Scientist: The target is thiamine diphosphokinase from Clostridiaceae, with this sequence: MKSVIVAHGYSSKDALKKEIEDADLIICSDGGAIYLMEEGYLPNVIIGDLDSINRDAYEYFVEKGVKIITYPREKDFSDTELCIDYALSLGANNICIISGIGSRIDHSLINISLLYKILKRGAYGYIATDSAYIYLCNKVLEITGNEGDVISLVPLTFKVSGINTKGLKYSLEDGTIYLGQSIGVSNEIINEKCSIEIKEGLLVVVKQNIL

The starting design is a 76-residue minibinder: SKEEKRKKYLKYLREGKFEEAFKLFEEMRKEEGYSEAFLIQYEKKKKLYLKKGKKNPKIAARIKRVLIPLLEIERQ

Co-folded model of the target and the binder:
């Protein structure tokens, strides 16, 4: 079961169109509802406290019969985390977050870290934007793309060890990356895909699409 | 009753009786409203079952794991 979650970061129309095509469940936060309305897509459910939802989007989706789940406003929980928890509770094992990156850098950093919640539940999670895909690797990750797509390896833990890569211009064999090092930045896919294996740690992998 | 039909539909899906489930749902949708988002997925999964799911138990199982929770959302 694939779920798409639409957050309220930067608009990502091309990623939204691509990722919705094979989605079984479409969930959006309050702020994400406007992006679905603008592109003519219907969510299965809107989740949030309804304080920040665009009023026109709210009325439109209520008229369309879209399910709305409200939560009490909690300072410790984001709408994106609530959406992730809801998708996981329904048995989603593939979760794509659209508009998870935006001008609120604090929200963007948290959304990247929330990929760990998905991973810890045994599910596959990623953030998609029009220009980039963001993944989290704890053992094995395979990424498809185009030759010349930029791949950056960013440690999320102090140490990431046992790194073995295939299909990258600058391969690693039993490599190690420490937090605070830039050594994994700006690698490239040499064909149509790459694979990354690690023994220890958590590695954020960012694929930047060629402009 | 409507509730009895919804329980029967879910039972058919759990038992892998997809054609019986689809036939029953066509009656159910005449008797009560369902969201457009649900109906889009229902039609996609029905089509996928008829094309591939009859011959592929893995596809049929995935269809069931989607349709059951989607109906539960509609009932909330």
């Amino acid at each position: 079961m694939k779920s798409v979650i639409v957050a309220h970061g930067y608009s990502s129309k091309d990623a939204l169109k691509k990722e919705i095509e094979d989605a079984d469940l479409i969930i959006c936060s309050d702020g994400g509802a406007i992006y679905l309305m603008e592109e003519g897509y219907l969510p299965n459910v809107i989740i949030g406290d309804l304080d920040s939802i665009n009023r026109d989007a709210y009325e439109y989706f209520v008229e369309k019969g879209v399910k709305i789940i409200t939560y009490p406003r909690e300072k410790d929980f984001s709408d994106t985390e609530l959406c992730i928890d809801y998708a996981l509770s329904l048995g989603a094992n593939n979760i794509c977050i659209i508009s998870g990156i935006g001008s609120r850098i604090d929200h963007s950093l948290i959304n990247i870290s929330l990929l760990y919640k998905i991973l810890k539940r045994g599910a596959y999670g990623y953030i998609a934007t029009d220009s980039a895909y963001i993944y989290l690797c704890n053992k094995v990750l395979e990424i498809t793309g185009n030759e010349g797509d930029v791949i950056s390896l960013v440690p999320l833990t102090f140490k990431v060890s046992g790194i073995n890569t295939k299909g990258l211009k600058y391969s690693l064999e039993d490599g190690t990356i420490y937090l605070g090092q830039s050594i994994g930045v700006s690698n490239e896919i040499i064909n149509e895909k790459c694979s990354i294996e690690i023994k220890e740690g958590l590695l954020v992998v960012v694929k930047q699409n060629i402009l | 009753s409507k509730e009895e039909k919804r329980k029967k539909y879910l039972k058919y899906l759990r038992e892998g009786k997809f054609e019986e489930a689809f036939k029953l749902f066509e009656e159910m949708r005449k008797e009560e409203g369902y969201s457009e988002a649900f109906l889009i997925q229902y039609e996609k999964k029905k089509k996928l079952y008829l094309k591939k799911g009859k011959k592929n138990p893995k596809i049929a199982a995935r269809i069931k794991r989607v349709l059951i929770p989607l109906l539960e959302i509609e009932r909330q």

How does it sit on the target?

Colleague: The structures and binding effects here all come from computation, and none is measured. The binder uses its third and fourth helices. On helix 3, Glu36 forms a salt bridge with target Lys64, Gln41 hydrogen-bonds to the backbone of target Ala23, and Lys45 pairs with target Asp24. On helix 4, Val66 rests against target Met1 and Asp24, Pro69 against target Leu90, and Ile73 against target Lys67 and Leu90. Each variant is built on, and compared with, the best design so far, which we call the reference.

Scientist: What does Ile73Trp do to the binder?

Colleague: It replaces the helix 4 side chain lying on target Lys67 and Leu90, and is predicted to impair binding severely. No reliable pose emerges. The indole ring may be too bulky for the space that isoleucine occupies.

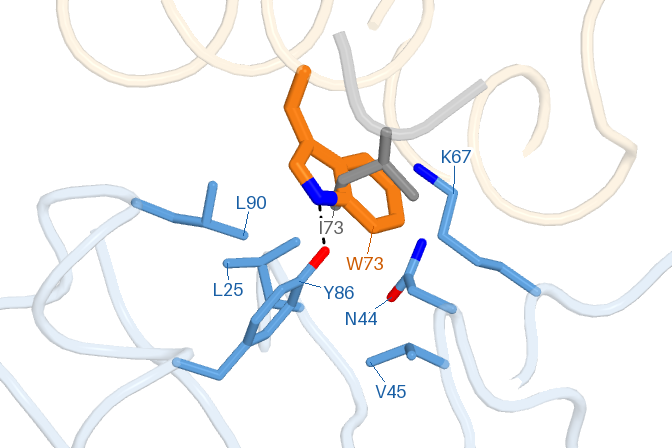
Ile73Trp near target Lys67, Tyr86 and Leu90, with the old side chain gray, the new one orange and target residues blue. Dashes in these pictures mark polar contacts in a single prediction; the text counts only contacts that most of the models share.

Scientist: And Ala37Phe/Leu70Phe/Gln76Pro?

Colleague: Ala37 grazes target Leu42, Pro43 and Asn44, Leu70 brushes target Asp24, Leu25 and Asn44, and the terminal Gln76 has a backbone hydrogen bond with target Lys67. The calculation strongly disfavors the combination and cannot place it with confidence. Either ring could crowd the interface, or proline could distort the tail, but the effects cannot be separated.

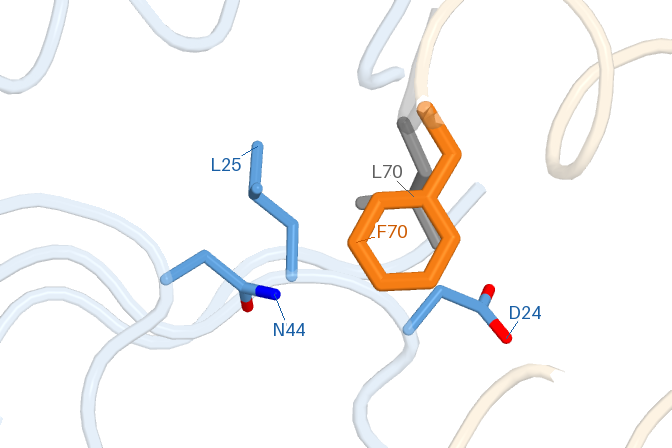
Leu70Phe, overlaid on the reference pose, beside target Asp24, Leu25 and Asn44.

Scientist: How about Gln41Lys?

Colleague: Gln41 bonds to the backbone of target Ala23 and leans on target Asp24. Predicted binding is far poorer with lysine, and the pose becomes uncertain. A nearby aspartate is apparently not enough to make a positive charge fit here.

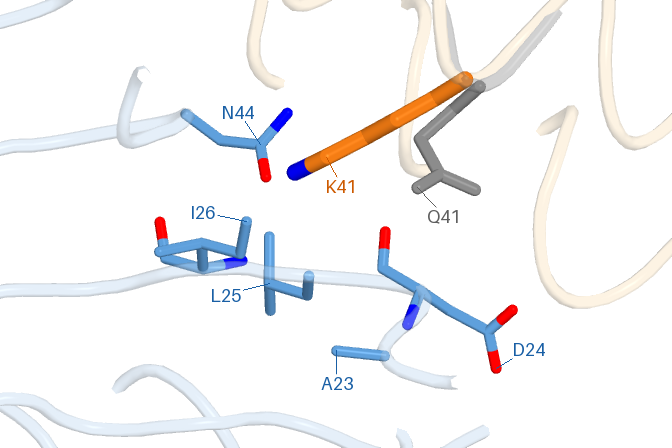
Gln41Lys, superimposed on the reference pose, near target Ala23, Asp24 and Asn44.

Scientist: What happens with Val66Met/Gln76Gly?

Colleague: Val66 touches target Met1 and Asp24, while Gln76 makes its backbone bond with target Lys67. The pair is predicted to impair binding and yields no dependable complex. Methionine might be too long, or glycine might loosen the tail.

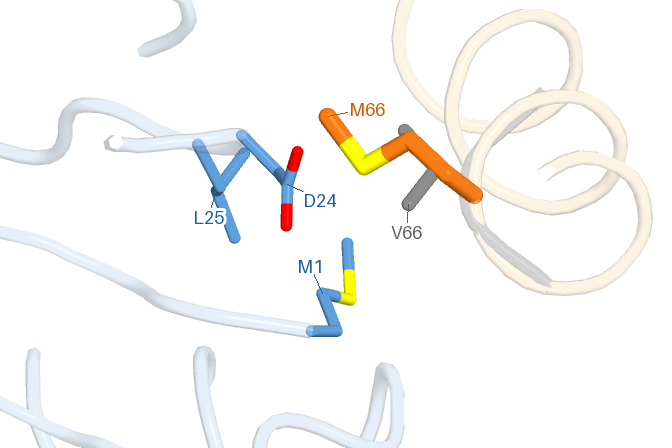
Val66Met, placed on the reference pose, beside target Met1, Asp24 and Leu25.

Scientist: What about Glu36Ile/Ala37Val/Gln41Glu, all on helix 3?

Colleague: Glu36 contacts target Leu42 and Lys64, Ala37 skims the stretch from target Leu42 to Asn44, and Gln41 meets target Ala23 and Asp24. This variant is heavily disfavored, with no clear placement, so the starting design remains the reference. Removing a salt bridge and bringing an acid close to target Asp24 are both plausible costs.

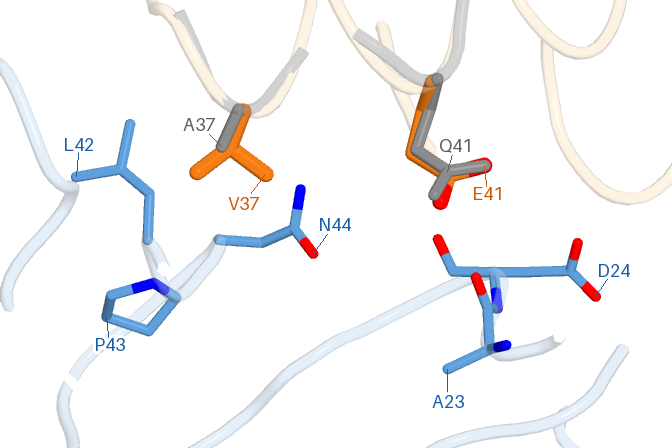
Gln41Glu and Ala37Val, overlaid on the reference pose, near target Ala23, Asp24, Leu42 and Asn44.

Scientist: How does Gln41Phe/Arg75Glu fare?

Colleague: Gln41 has those same contacts with target Ala23 and Asp24, and Arg75, on helix 4, has no lasting partner on the target. The pair is predicted to improve binding and becomes the reference.

Phe41 lies across target Leu42, Pro43 and Asn44. Binder Ser35 now touches target Gly65, Ala37 gains a hydrogen bond between its backbone and that of target Lys64, and Glu36 shifts its packing from target Leu42 to Lys64. The broad ring probably helps seat this end of helix 3, although the charge reversal at position 75 may also contribute.

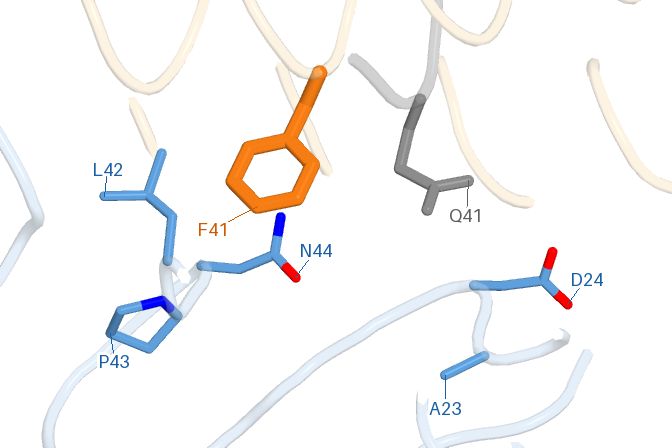
Gln41Phe with target Ala23, Asp24, Leu42, Pro43 and Asn44.

Scientist: And Ser35Gln/Ala37Glu/Phe41Ser?

Colleague: Ser35, in the loop before helix 3, touches target Gly65. Ala37 bonds to target Lys64 and rests on target Val66, and Phe41 covers target Leu42 through Asn44. Predicted binding falls sharply, and no trustworthy pose remains. Losing the ring and enlarging two small, closely placed residues could each be responsible.

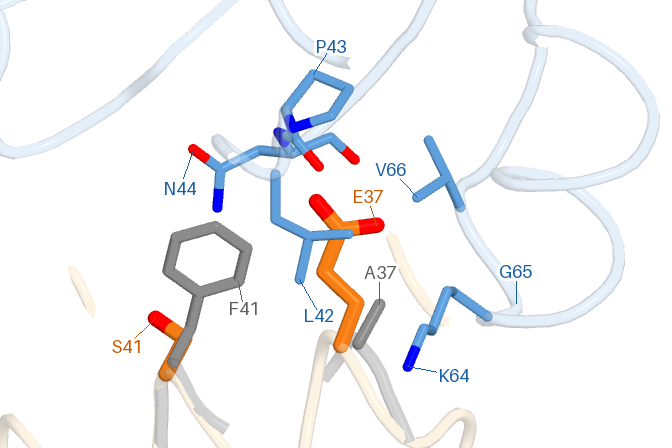
Ala37Glu and Phe41Ser, laid on the reference pose, near target Leu42 to Asn44 and Lys64 to Val66.

Scientist: What does Phe41Val do alone?

Colleague: It swaps the ring over target Leu42, Pro43 and Asn44 for a short branched group, and the calculation disfavors it. Valine only grazes target Asp24 and Asn44. Glu36 returns to target Leu42 and Ile73 picks up target Leu25, but the recently gained contacts with target Lys64 and Gly65 disappear. This suggests that position 41 needs reach and a broad face as well as hydrophobicity.

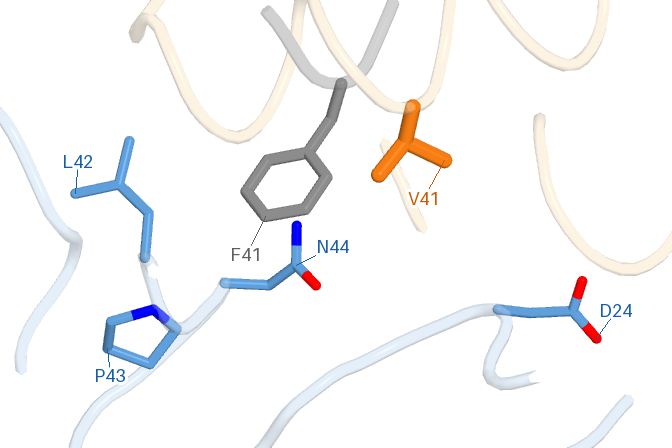
Phe41Val beside target Asp24, Leu42, Pro43 and Asn44.

Scientist: How about Pro69Ala?

Colleague: Pro69 sits within helix 4, against target Leu90. Alanine is favored by the calculation and is carried forward. It keeps that contact, while binder Glu72 now reaches target Leu90 and Gln76 reaches target Ile69. Proline lacks the amide hydrogen used in helical hydrogen bonds, so a more regular helix may bring the following residues closer to the target.

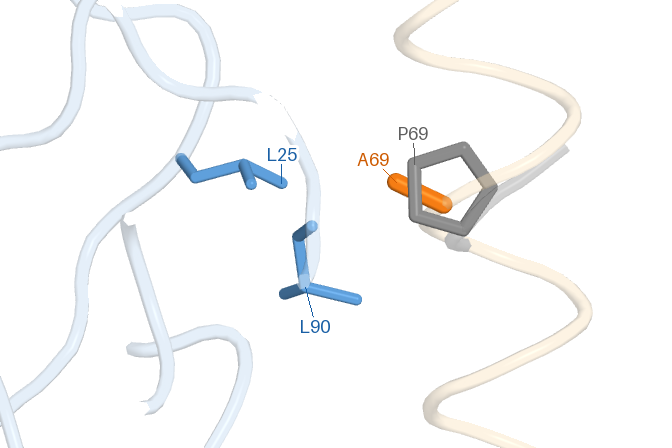
Pro69Ala next to target Leu25 and Leu90.

Scientist: What comes of Leu70Ser?

Colleague: Leu70, on helix 4, makes only glancing contact with target Leu25 and Asn44. Serine is predicted to impair binding greatly. It has no consistent contact with the target, so leucine's nonpolar bulk seems to matter more than its light touch implies, perhaps by excluding water or supporting the binder's fold.

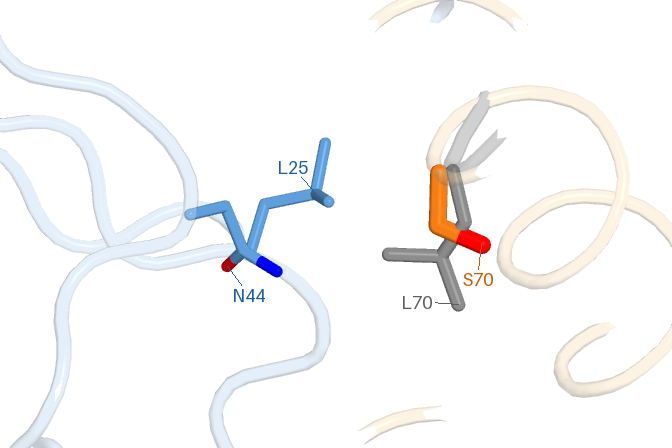
Leu70Ser near target Leu25 and Asn44.

Scientist: And Leu70Phe?

Colleague: From the same loose fit against target Leu25 and Asn44, this mutation is predicted to improve binding, and it joins the reference. Phe70 settles onto target Leu25, probably filling space that leucine leaves open. It also appears in the disfavored Ala37Phe/Leu70Phe/Gln76Pro, so that result likely reflects its companions or the different background.

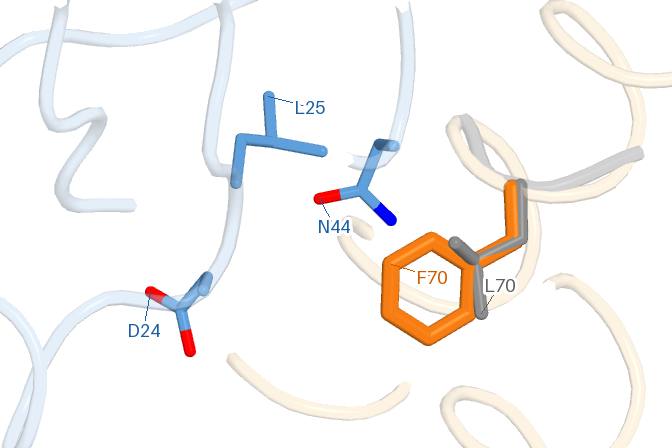
Leu70Phe beside target Asp24, Leu25 and Asn44.

Scientist: What about Phe41Leu/Arg62Val/Glu74Gln?

Colleague: Phe41 covers the patch around target Pro43. On helix 4, Arg62 bonds to the backbone of target Asp22 and forms a salt bridge with target Asp24, while Glu74 has a backbone hydrogen bond with target Lys67. The variant is strongly disfavored and has no convincing pose. Valine cannot replace arginine's polar contacts and leucine lacks a flat ring, but neither loss is isolated.

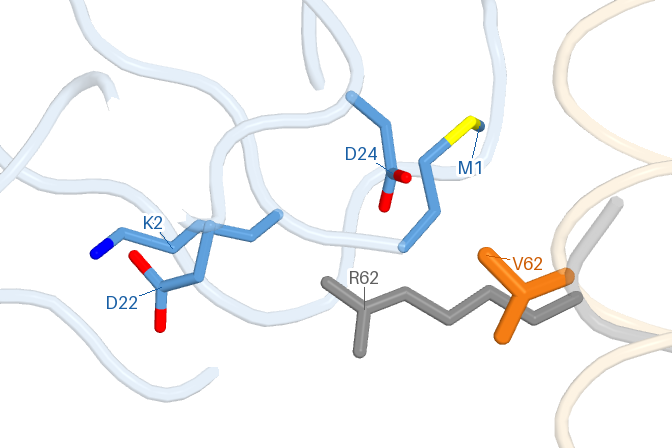
Arg62Val, superimposed on the reference pose, near target Met1, Lys2, Asp22 and Asp24.

Scientist: How does Phe41His/Lys45Ser/Glu72Ala compare?

Colleague: Besides the ring over target Leu42 to Asn44, it changes Lys45, paired with target Asp24, and Glu72, resting on target Leu90. A large loss of binding is predicted, and the placement is unresolved. A more polar ring, a missing salt bridge and reduced packing could all play a part.

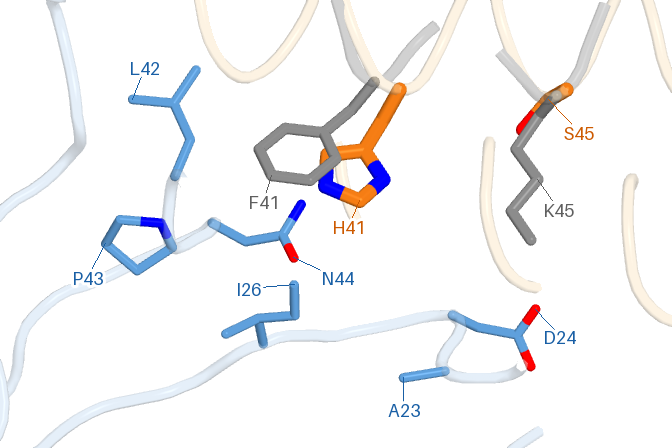
Phe41His and Lys45Ser, overlaid on the reference pose, near target Asp24, Leu42, Pro43 and Asn44.

Scientist: And Ser35Tyr/Ala37Tyr/Ile73Glu?

Colleague: Ser35 hydrogen-bonds to the backbone of target Gly65, Ala37 sits by target Lys64 and Val66, and Ile73 touches target Asn44, Lys67, Tyr86 and Leu90. The calculation disfavors this by a wide margin and finds no secure arrangement. The tyrosines may obstruct the close backbone approach, and glutamate would put a charge in largely nonpolar surroundings.

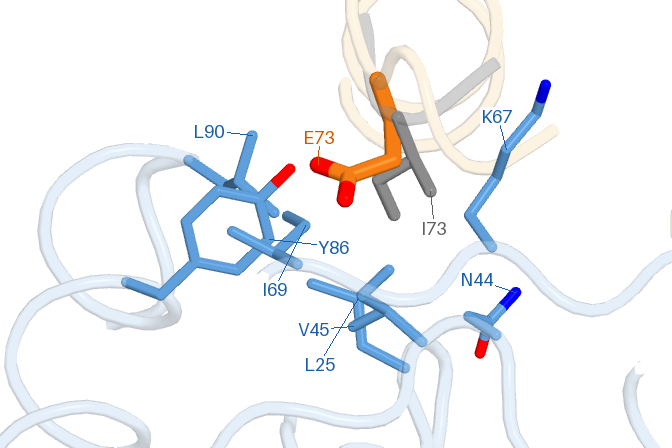
Ile73Glu, placed on the reference pose, among target Asn44, Lys67, Tyr86 and Leu90.

Scientist: What happens with Asn56Asp/Val66Thr/Glu74Asp?

Colleague: Asn56 is a loop residue without a regular target contact. Val66 lies on target Met1 and Asp24, and Glu74 has its backbone bond with target Lys67. Together the mutations are predicted to improve binding, and all three are kept.

Thr66 touches target Asp24 but not Met1, Asp74 retains the backbone bond, and Asp56 stays unengaged. Binder Gln76 gains target Tyr86, while Ile73 loses target Asn44. Threonine may suit the polar aspartate better than valine does, but these contacts do not clearly explain the gain.

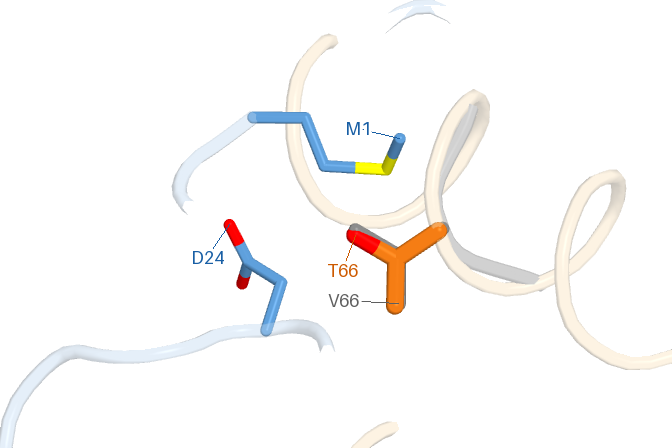
Val66Thr next to target Met1 and Asp24.

Scientist: What does Ala69Leu do?

Colleague: In this reference, Ala69 nestles among target Met1, Leu25 and Leu90. Leucine is disfavored. It keeps target Met1 and Leu90 but loses Leu25. Binder Lys45 and Thr66 stop packing against target Asp24, and Glu72 leaves target Leu90. New hydrogen bonds, from Thr66 to target Asp24 and from Gln76 to target Lys67 and Tyr86, apparently do not compensate. The larger side chain probably nudges the helix out of its close fit.

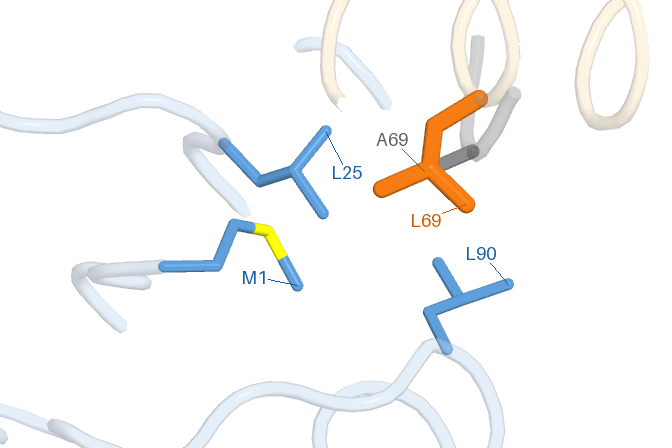
Ala69Leu among target Met1, Leu25 and Leu90.

Scientist: How about Thr66Tyr/Ile73Asp?

Colleague: Thr66 rests on target Asp24, and Ile73 on target Lys67, Tyr86 and Leu90. The pair is predicted to impair binding severely, leaving no credible pose. Aspartate seems too short and charged to replace isoleucine, although tyrosine's bulk could also be to blame.

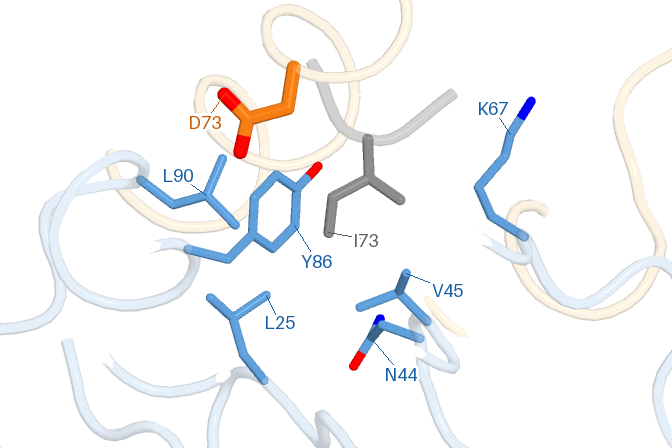
Ile73Asp, laid on the reference pose, near target Lys67, Tyr86 and Leu90.

Scientist: And Lys45Arg?

Colleague: Lys45, on helix 3, both lies against target Asp24 and forms a salt bridge with it. The calculation disfavors arginine, so lysine stays. The salt bridge survives but the packing is lost, suggesting that shape matters here along with charge.

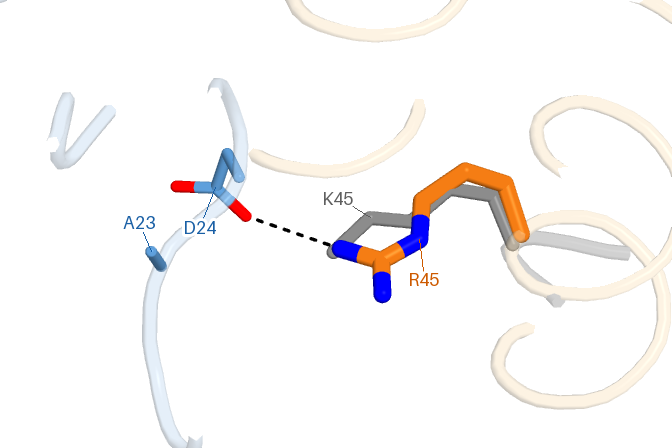
Lys45Arg beside target Ala23 and Asp24.

Scientist: Which design comes out best overall?

Colleague: The one carrying Gln41Phe/Asn56Asp/Val66Thr/Pro69Ala/Leu70Phe/Glu74Asp/Arg75Glu. It is predicted to bind far better than the start, and its interface is modelled with confidence. Its sequence is: SKEEKRKKYLKYLREGKFEEAFKLFEEMRKEEGYSEAFLIFYEKKKKLYLKKGKKDPKIAARIKRTLIAFLEIDEQ

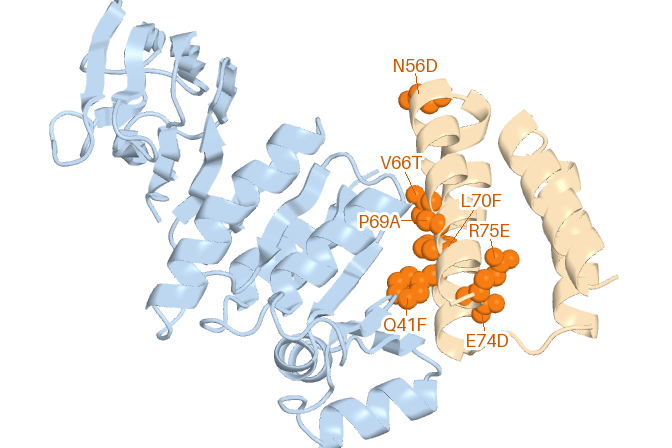
The whole final complex, with the target pale blue, the binder pale orange and the side chains that differ from the start as orange spheres.

Scientist: So what does this target want from a binder?

Colleague: The predictions favor nonpolar side chains of the right size on both helices. They prefer phenylalanine at binder position 41, over target Leu42, Pro43 and Asn44, and another at 70, on target Leu25. Position 69 does best with a small, helix-friendly alanine, and 73 with isoleucine against target Lys67, Tyr86 and Leu90.

Around these, the favored design meets target Asp24 with Lys45, Arg62 and Thr66, and keeps the small Ser35 and Ala37 close to the backbone of target Lys64 and Gly65, with Glu36 supplying a salt bridge. Apart from Lys45, these preferences are less certain, because those positions change only in combinations.

The predictions argue against lysine or valine at 41, arginine at 45, proline or leucine at 69, serine at 70 and tryptophan at 73. More tentatively, they also discourage an acid at 73 and larger side chains at 35 and 37.